The starting design was a 92-residue helical minibinder directed at an ankyrin repeat protein from Moumouvirus. All structures and binding effects described here were inferred by computation, and none was observed in an experiment.

Target sequence: MDFANYYGSDSEILDWWLNSGLELKYTEKAMNLASQKGYINKLNWWLKSGLELKYTKEAFNFDCNERDKQIVIDWWNSSGLRNKKLIYF

Starting design: NNPLSASELKKKLKEGLRDIIEIFRKKGAESEEARKALRKLIRILREAYKGKDDEASETVEEAAKLVQSRSKSDMIDAFNELALLFLMMEDQ

The two are predicted to dock like this:
Amino acid sequence: MDFANYYGSDSEILDWWLNSGLELKYTEKAMNLASQKGYINKLNWWLKSGLELKYTKEAFNFDCNERDKQIVIDWWNSSGLRNKKLIYF
Amino acid sequence: NNPLSASELKKKLKEGLRDIIEIFRKKGAESEEARKALRKLIRILREAYKGKDDEASETVEEAAKLVQSRSKSDMIDAFNELALLFLMMEDQ
Repeated sequence: MDFANYYGSDSEILDWWLNSGLELKYTEKAMNLASQKGYINKLNWWLKSGLELKYTKEAFNFDCNERDKQIVIDWWNSSGLRNKKLIYF
Repeated sequence: NNPLSASELKKKLKEGLRDIIEIFRKKGAESEEARKALRKLIRILREAYKGKDDEASETVEEAAKLVQSRSKSDMIDAFNELALLFLMMEDQ
């Protein structure tokens, strides 16, 4: 079995959902959780999705190790999403 | 029943969503096949999240409520809940 092809299909489901024509219903919970837990691949998916990005200050109540926390902070800083609010971690 | 590992649970969710996508495409979201496939997957998820009180477990319970309906929009909303659950699960 080609494990690379197997694991590469995670985006297939999310990309299908994005392009489905369905009324996509989501809240800030998904991005807040991804940020809190350090799920960088999920944050990158949201950024590239073209969807309205929904998040609150709860996204910055980190619940992950210091390495992952710093990776997520760097992600937010490089994303340009919070530049107006001068997010300093 | 032996508890599913996080990896096995994610695999079952992914496989279940793929099956449901195919049913939506071929037979429509309000088809009996779509409802059965959603209920089957949700039953697995409810067992896995039994006793938990977190965002993921709430998402599973909302999907379970939606699939009690016969409406196309509720089947689509149930699928949306499961897609959001997939987004909540650990990377890798």

The binder sat on the target mainly through helices 1 and 4. From helix 1, L17 and I21 covered the target's I13 and W16, while K10 and R18 formed salt bridges with the target's D10 and E12. Helix 4 ran across a hydrophobic surface around the target's W17, and the binder's tail reached the target's Y39, N41 and K42. Each step changed the template, meaning the best design up to that point, and was judged against it.

The first step, F86N, gave lower predicted affinity. In helix 4, the binder's F86 had rested against the target's D10, I13 and L14, and with asparagine the complex could not be modelled reliably. A small polar amide is probably a poor cover for those two aliphatic side chains.

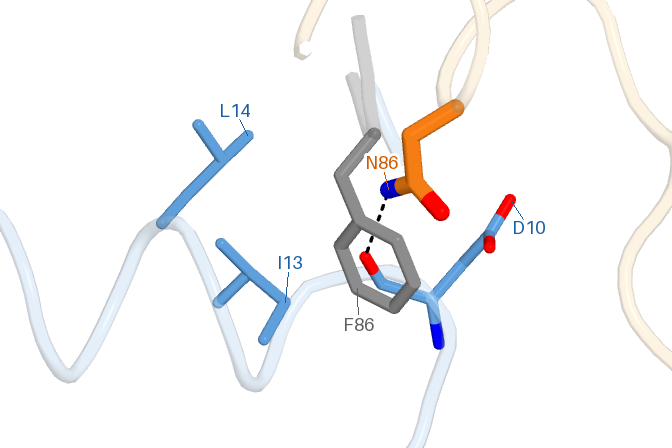
F86N beside the target's D10, I13 and L14, with the old side chain in gray, the new one in orange and target residues in blue. Dashes in these pictures mark polar contacts in a single prediction; the discussion ignores those that don't recur across predictions.

With K14F in helix 1, predicted affinity was lower. The binder's lysine had only grazed the target's S9, D10 and I13, and the variant's placement was uncertain. Such light contacts explain little, though an aromatic ring may suit this partly acidic edge less than a flexible positive side chain does.

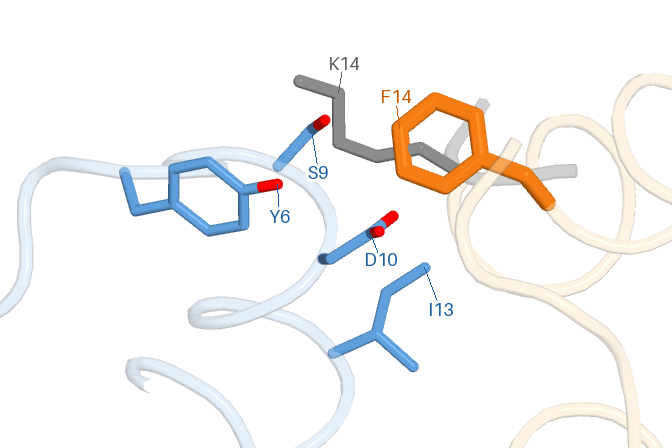
K14F near the target's Y6, S9, D10 and I13.

R18Q/E90Q/D91T made predicted affinity much lower and left no dependable binding mode. The binder's R18 had paired with the target's E12, and in the tail E90 and D91 had lain against the target's Y39, with D91 also bonding to the target's N41 backbone and K42 side chain. Neutral replacements cannot form the salt bridges at either end, a plausible cost, but no single swap could be blamed.

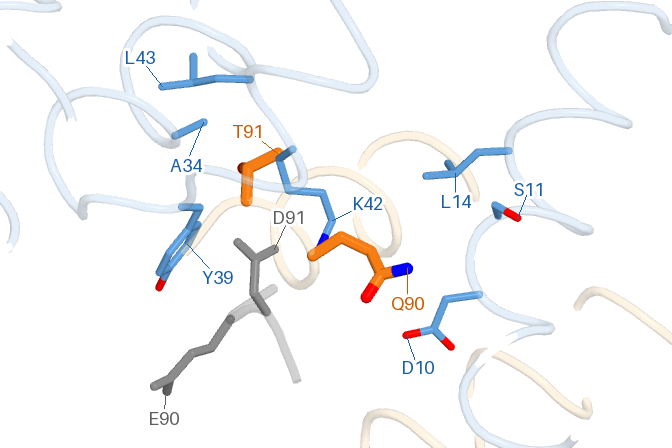
D91T and E90Q laid onto the earlier design's pose, near target residues including D10, Y39 and K42.

Predicted affinity was much higher with L84E, which became the template. In helix 4, the leucine had touched the target's W17 and Y26. Glutamate gave up the tryptophan, lay along the target's Y26, T27 and A30, and hydrogen-bonded to both the backbone and side chain of T27. The likely lesson was that this loop, just ahead of a target helix, offered polar groups that a carboxylate could satisfy and a leucine could not.

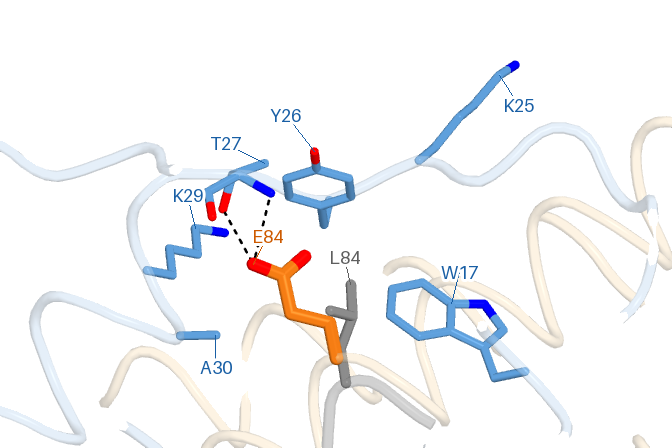
L84E among the target's W17, Y26, T27 and A30.

R18E/E90W left predicted affinity much lower, with no trustworthy model of the complex. The first swap put a negative charge where the binder's arginine had paired with the target's E12, and the second put a bulky ring where glutamate had met the target's Y39. Repulsion, crowding or both could have been responsible.

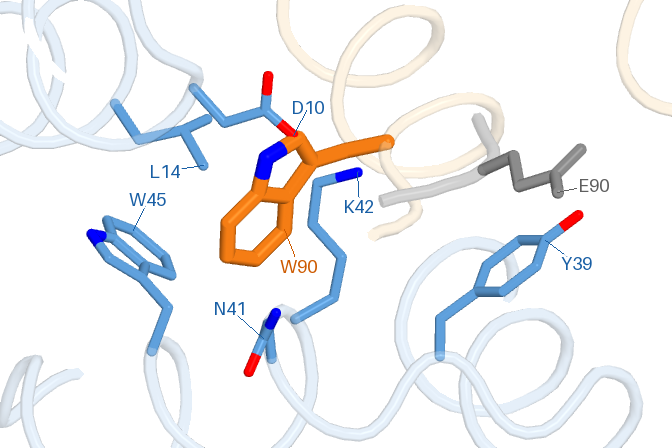
E90W laid onto the earlier design's pose, near the target's Y39, N41, K42 and W45.

For L17Y/R18E/M88Q, predicted affinity was much lower, and the binder could not be placed with certainty. Besides reversing the charge facing the target's E12, the step enlarged the binder residue on the target's I13 and put an amide where the binder's M88 had met the target's K29, A30 and L33. The individual costs could not be separated.

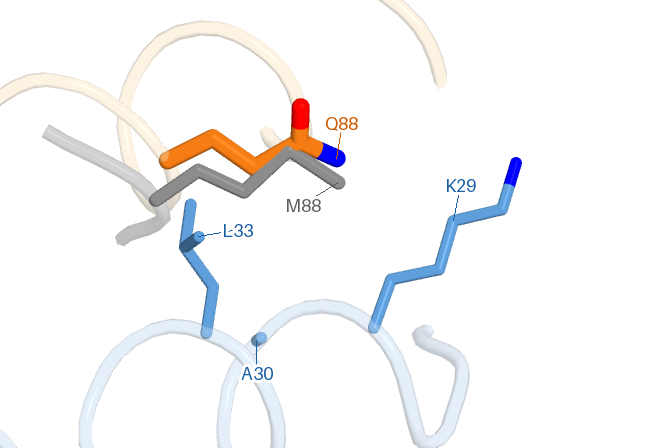
M88Q beside the target's K29, A30 and L33.

F86L/L87M brought much higher predicted affinity, and both helix 4 swaps entered the template. The binder's L86 kept the phenylalanine's contacts with the target's D10, I13 and L14 and added a backbone hydrogen bond to the target's K42. The binder's M87 stayed in the pocket lined by the target's L14, W17, W45 and W46, trading a contact with K42 for one with A30. Flexible methionine may have fitted the tryptophans better while the smaller leucine let the helix settle, but neither swap was tried alone.

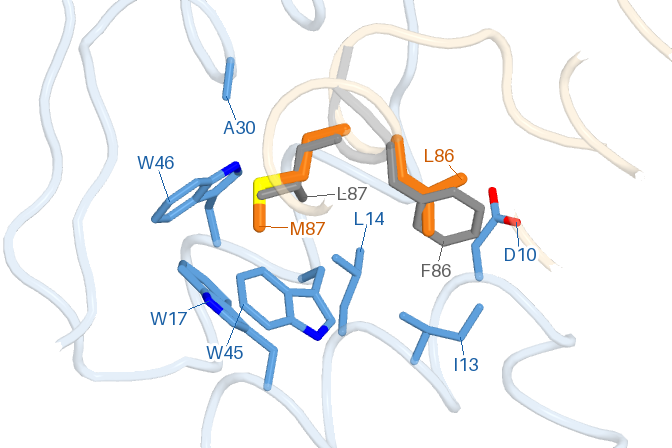
L87M and F86L against target residues including I13, L14, W17, W45 and W46.

After F79V, predicted affinity was about the same, and the template kept its phenylalanine. That helix 4 ring had touched the target's W16 and W17, whereas valine met the target's L22. The binder's R18 and I21 picked up contacts with W16 and W17 respectively, perhaps making up the difference, although the salt bridge from the binder's E58 to the target's K29 disappeared.

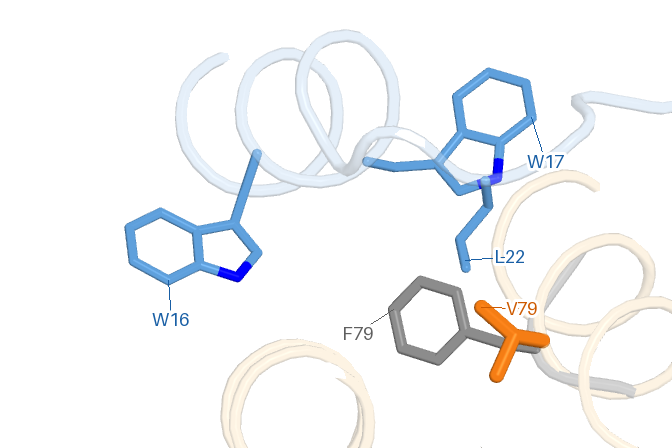
F79V near the target's W16, W17 and L22.

Much lower predicted affinity followed R25E/N80F, and no reliable arrangement emerged. The binder's R25, in helix 1, had leaned on the target's W16, while N80, in helix 4, had hydrogen-bonded to the target's W17 and E23 backbone. Phenylalanine's side chain can make neither bond and needs more room, so it was a reasonable suspect, though the charge reversal may also have mattered.

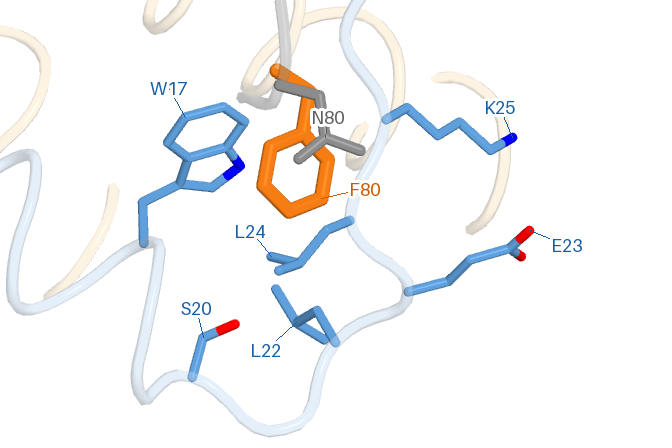
N80F among target residues including W17, E23, L24 and K25.

With F24L/L86V, predicted affinity was much lower. At binder position 24 in helix 1, leucine kept the contact with the target's L22 but lost W16, and the binder's V86 held no lasting contact with the target. The binder shifted, and its K10 lost the salt bridge to the target's D10. Both side chains had shrunk and may have fallen short of their partners, and valine is also less comfortable in a helix than leucine.

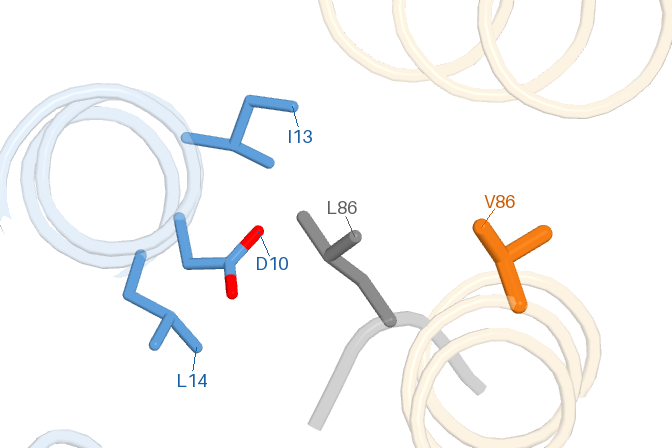
L86V beside the target's D10, I13 and L14.

K10R/E84D/M88V gave much lower predicted affinity and an unresolved binding mode. The binder's E84 had been bonding to the target's T27 side chain and the backbone of T27 and A30, and aspartate, one carbon shorter, might not reach them. Valine also shortened the binder residue on the target's K29 and L33, while arginine enlarged the one paired with the target's D10, so the cause remained open.

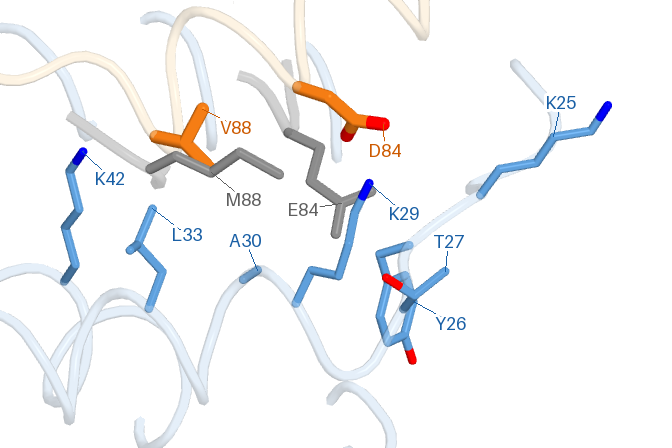
E84D and M88V near the target's Y26, T27, K29, A30 and L33.

Predicted affinity was much lower for A83K. The binder's alanine, in helix 4, had sat directly on the target's W17, and the lysine variant could not be positioned reliably. Burying a long, charged side chain in this hydrophobic center was probably too costly.

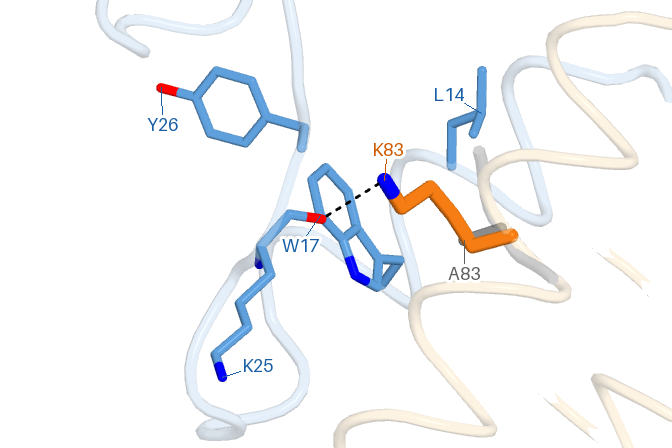
A83K near the target's L14, W17, K25 and Y26.

E55Q left predicted affinity essentially unchanged and was not carried forward. In helix 3, glutamine still touched the target's K29 but lacked the glutamate's salt bridge to it. That peripheral charge pair apparently contributed little.

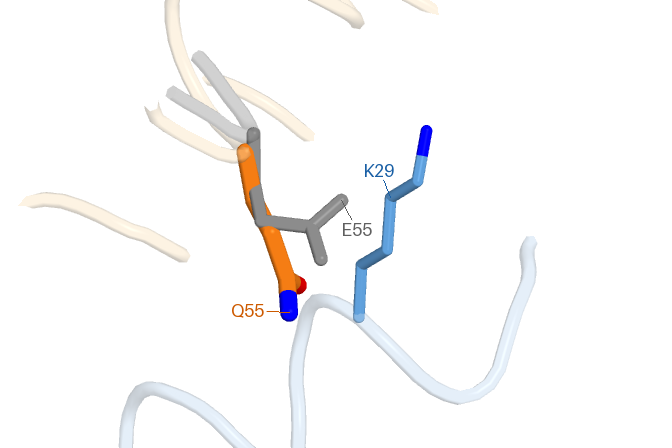
E55Q beside the target's K29.

The pair L17A/E55N made predicted affinity much lower, with no credible placement of the binder. The binder's L17 had covered the target's I13, and E55 had paired with the target's K29. Since the charge at binder position 55 had just proved dispensable, the lost leucine was the likelier cause, although the shorter asparagine was never tested alone.

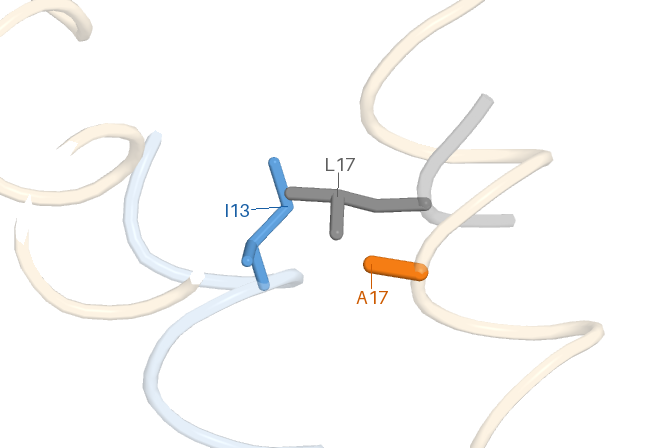
L17A beside the target's I13.

With K14R/A83I/E90P, predicted affinity was higher, and the template took all three swaps. The binder's R14 kept the lysine's salt bridge to the target's D10 and its contact with I13, and added a hydrogen bond to the target's S9. The binder's I83 stayed on the target's W17, offering more hydrophobic surface than alanine without lysine's charge. In the tail, P90 remained against the target's Y39 and may have stiffened the chain. This step alone could not divide the credit.

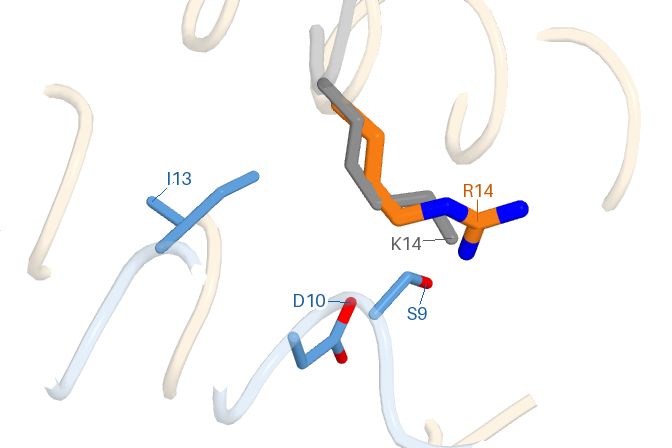
K14R beside the target's S9, D10 and I13.

The reversal R14K gave about the same predicted affinity, so arginine stayed. Lysine retained the target's D10 and I13 as partners and hydrogen-bonded to the target's G8 backbone in place of S9. Either positive residue seemed to serve, which suggested that the preceding gain came mostly from A83I, E90P or both.

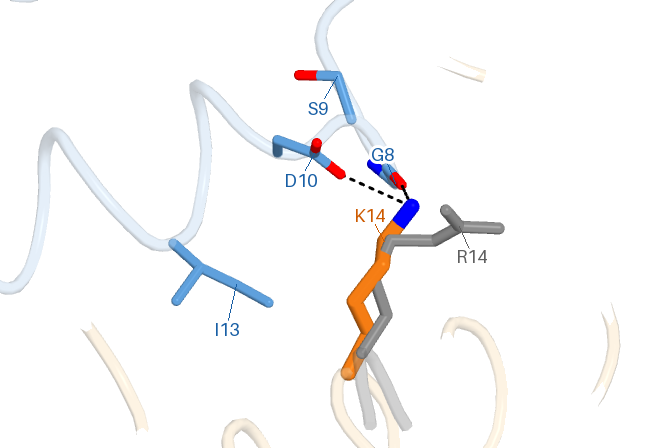
R14K near the target's G8, S9, D10 and I13.

R25P/I76V also left predicted affinity about level, and neither swap was kept. The binder's V76, in helix 4, touched the target's L22 as isoleucine had, while P25 only brushed the target's W16. Tolerance of proline suggested that the arginine's contact was not essential, pointing back toward N80F in the earlier R25E/N80F loss, without excluding harm from a negative charge at binder position 25.

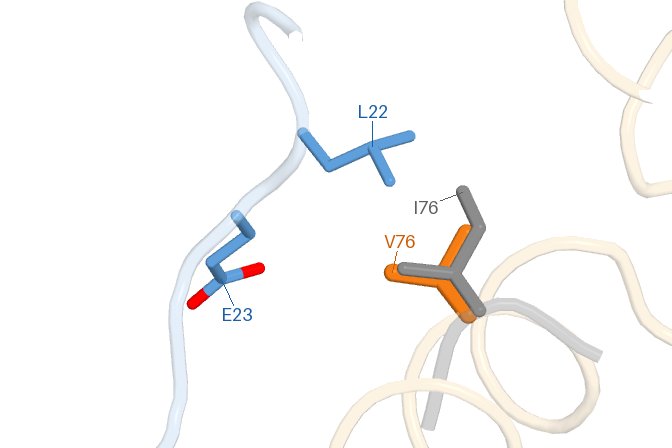
I76V near the target's L22 and E23.

The best design overall was the template produced by K14R/A83I/E90P. It differed from the start by K14R/A83I/L84E/F86L/L87M/E90P, and it had much higher predicted affinity and a confidently modelled interface.

Final design: NNPLSASELKKKLREGLRDIIEIFRKKGAESEEARKALRKLIRILREAYKGKDDEASETVEEAAKLVQSRSKSDMIDAFNELIELLMMMPDQ

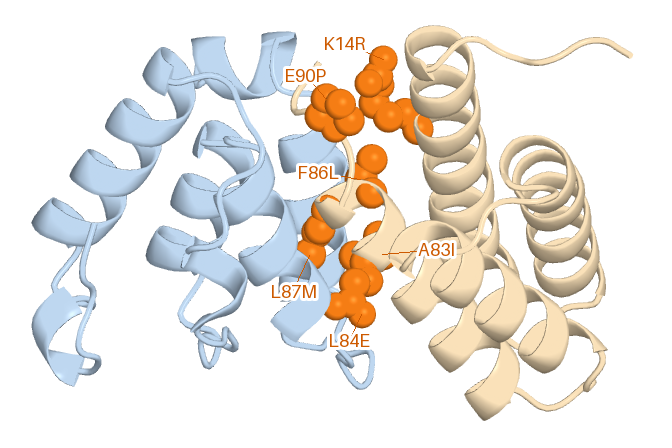
The whole final complex, with the target in pale blue, the binder in pale orange and the side chains that differ from the start as orange spheres.

The predictions favored a hydrophobic face on binder helix 4, held in place by well-positioned hydrogen bonds. The clearest single preference was glutamate at binder position 84, reaching the target's T27 and nearby backbone. Around it, the best combination had isoleucine at 83 on the target's W17, leucine at 86 on the target's I13 and L14, and methionine at 87 in the tryptophan pocket. The binder's N80, L17, F24 and M88 looked worth preserving, though they were only ever replaced alongside other residues.

At the edges, the predictions favored lysine or arginine at binder position 14, facing the target's D10. With less certainty, they supported R18 facing the target's E12 and a tail with P90 and D91 beside the target's Y39 and K42. Binder positions 25, 55, 76 and 79 each tolerated a replacement. The single swaps to avoid were lysine at 83, asparagine at 86 and phenylalanine at 14. Combinations that removed the positive charge at binder position 18, or shortened the side chains at 17, 84 or 88, or put valine at 86, all had much lower predicted affinity.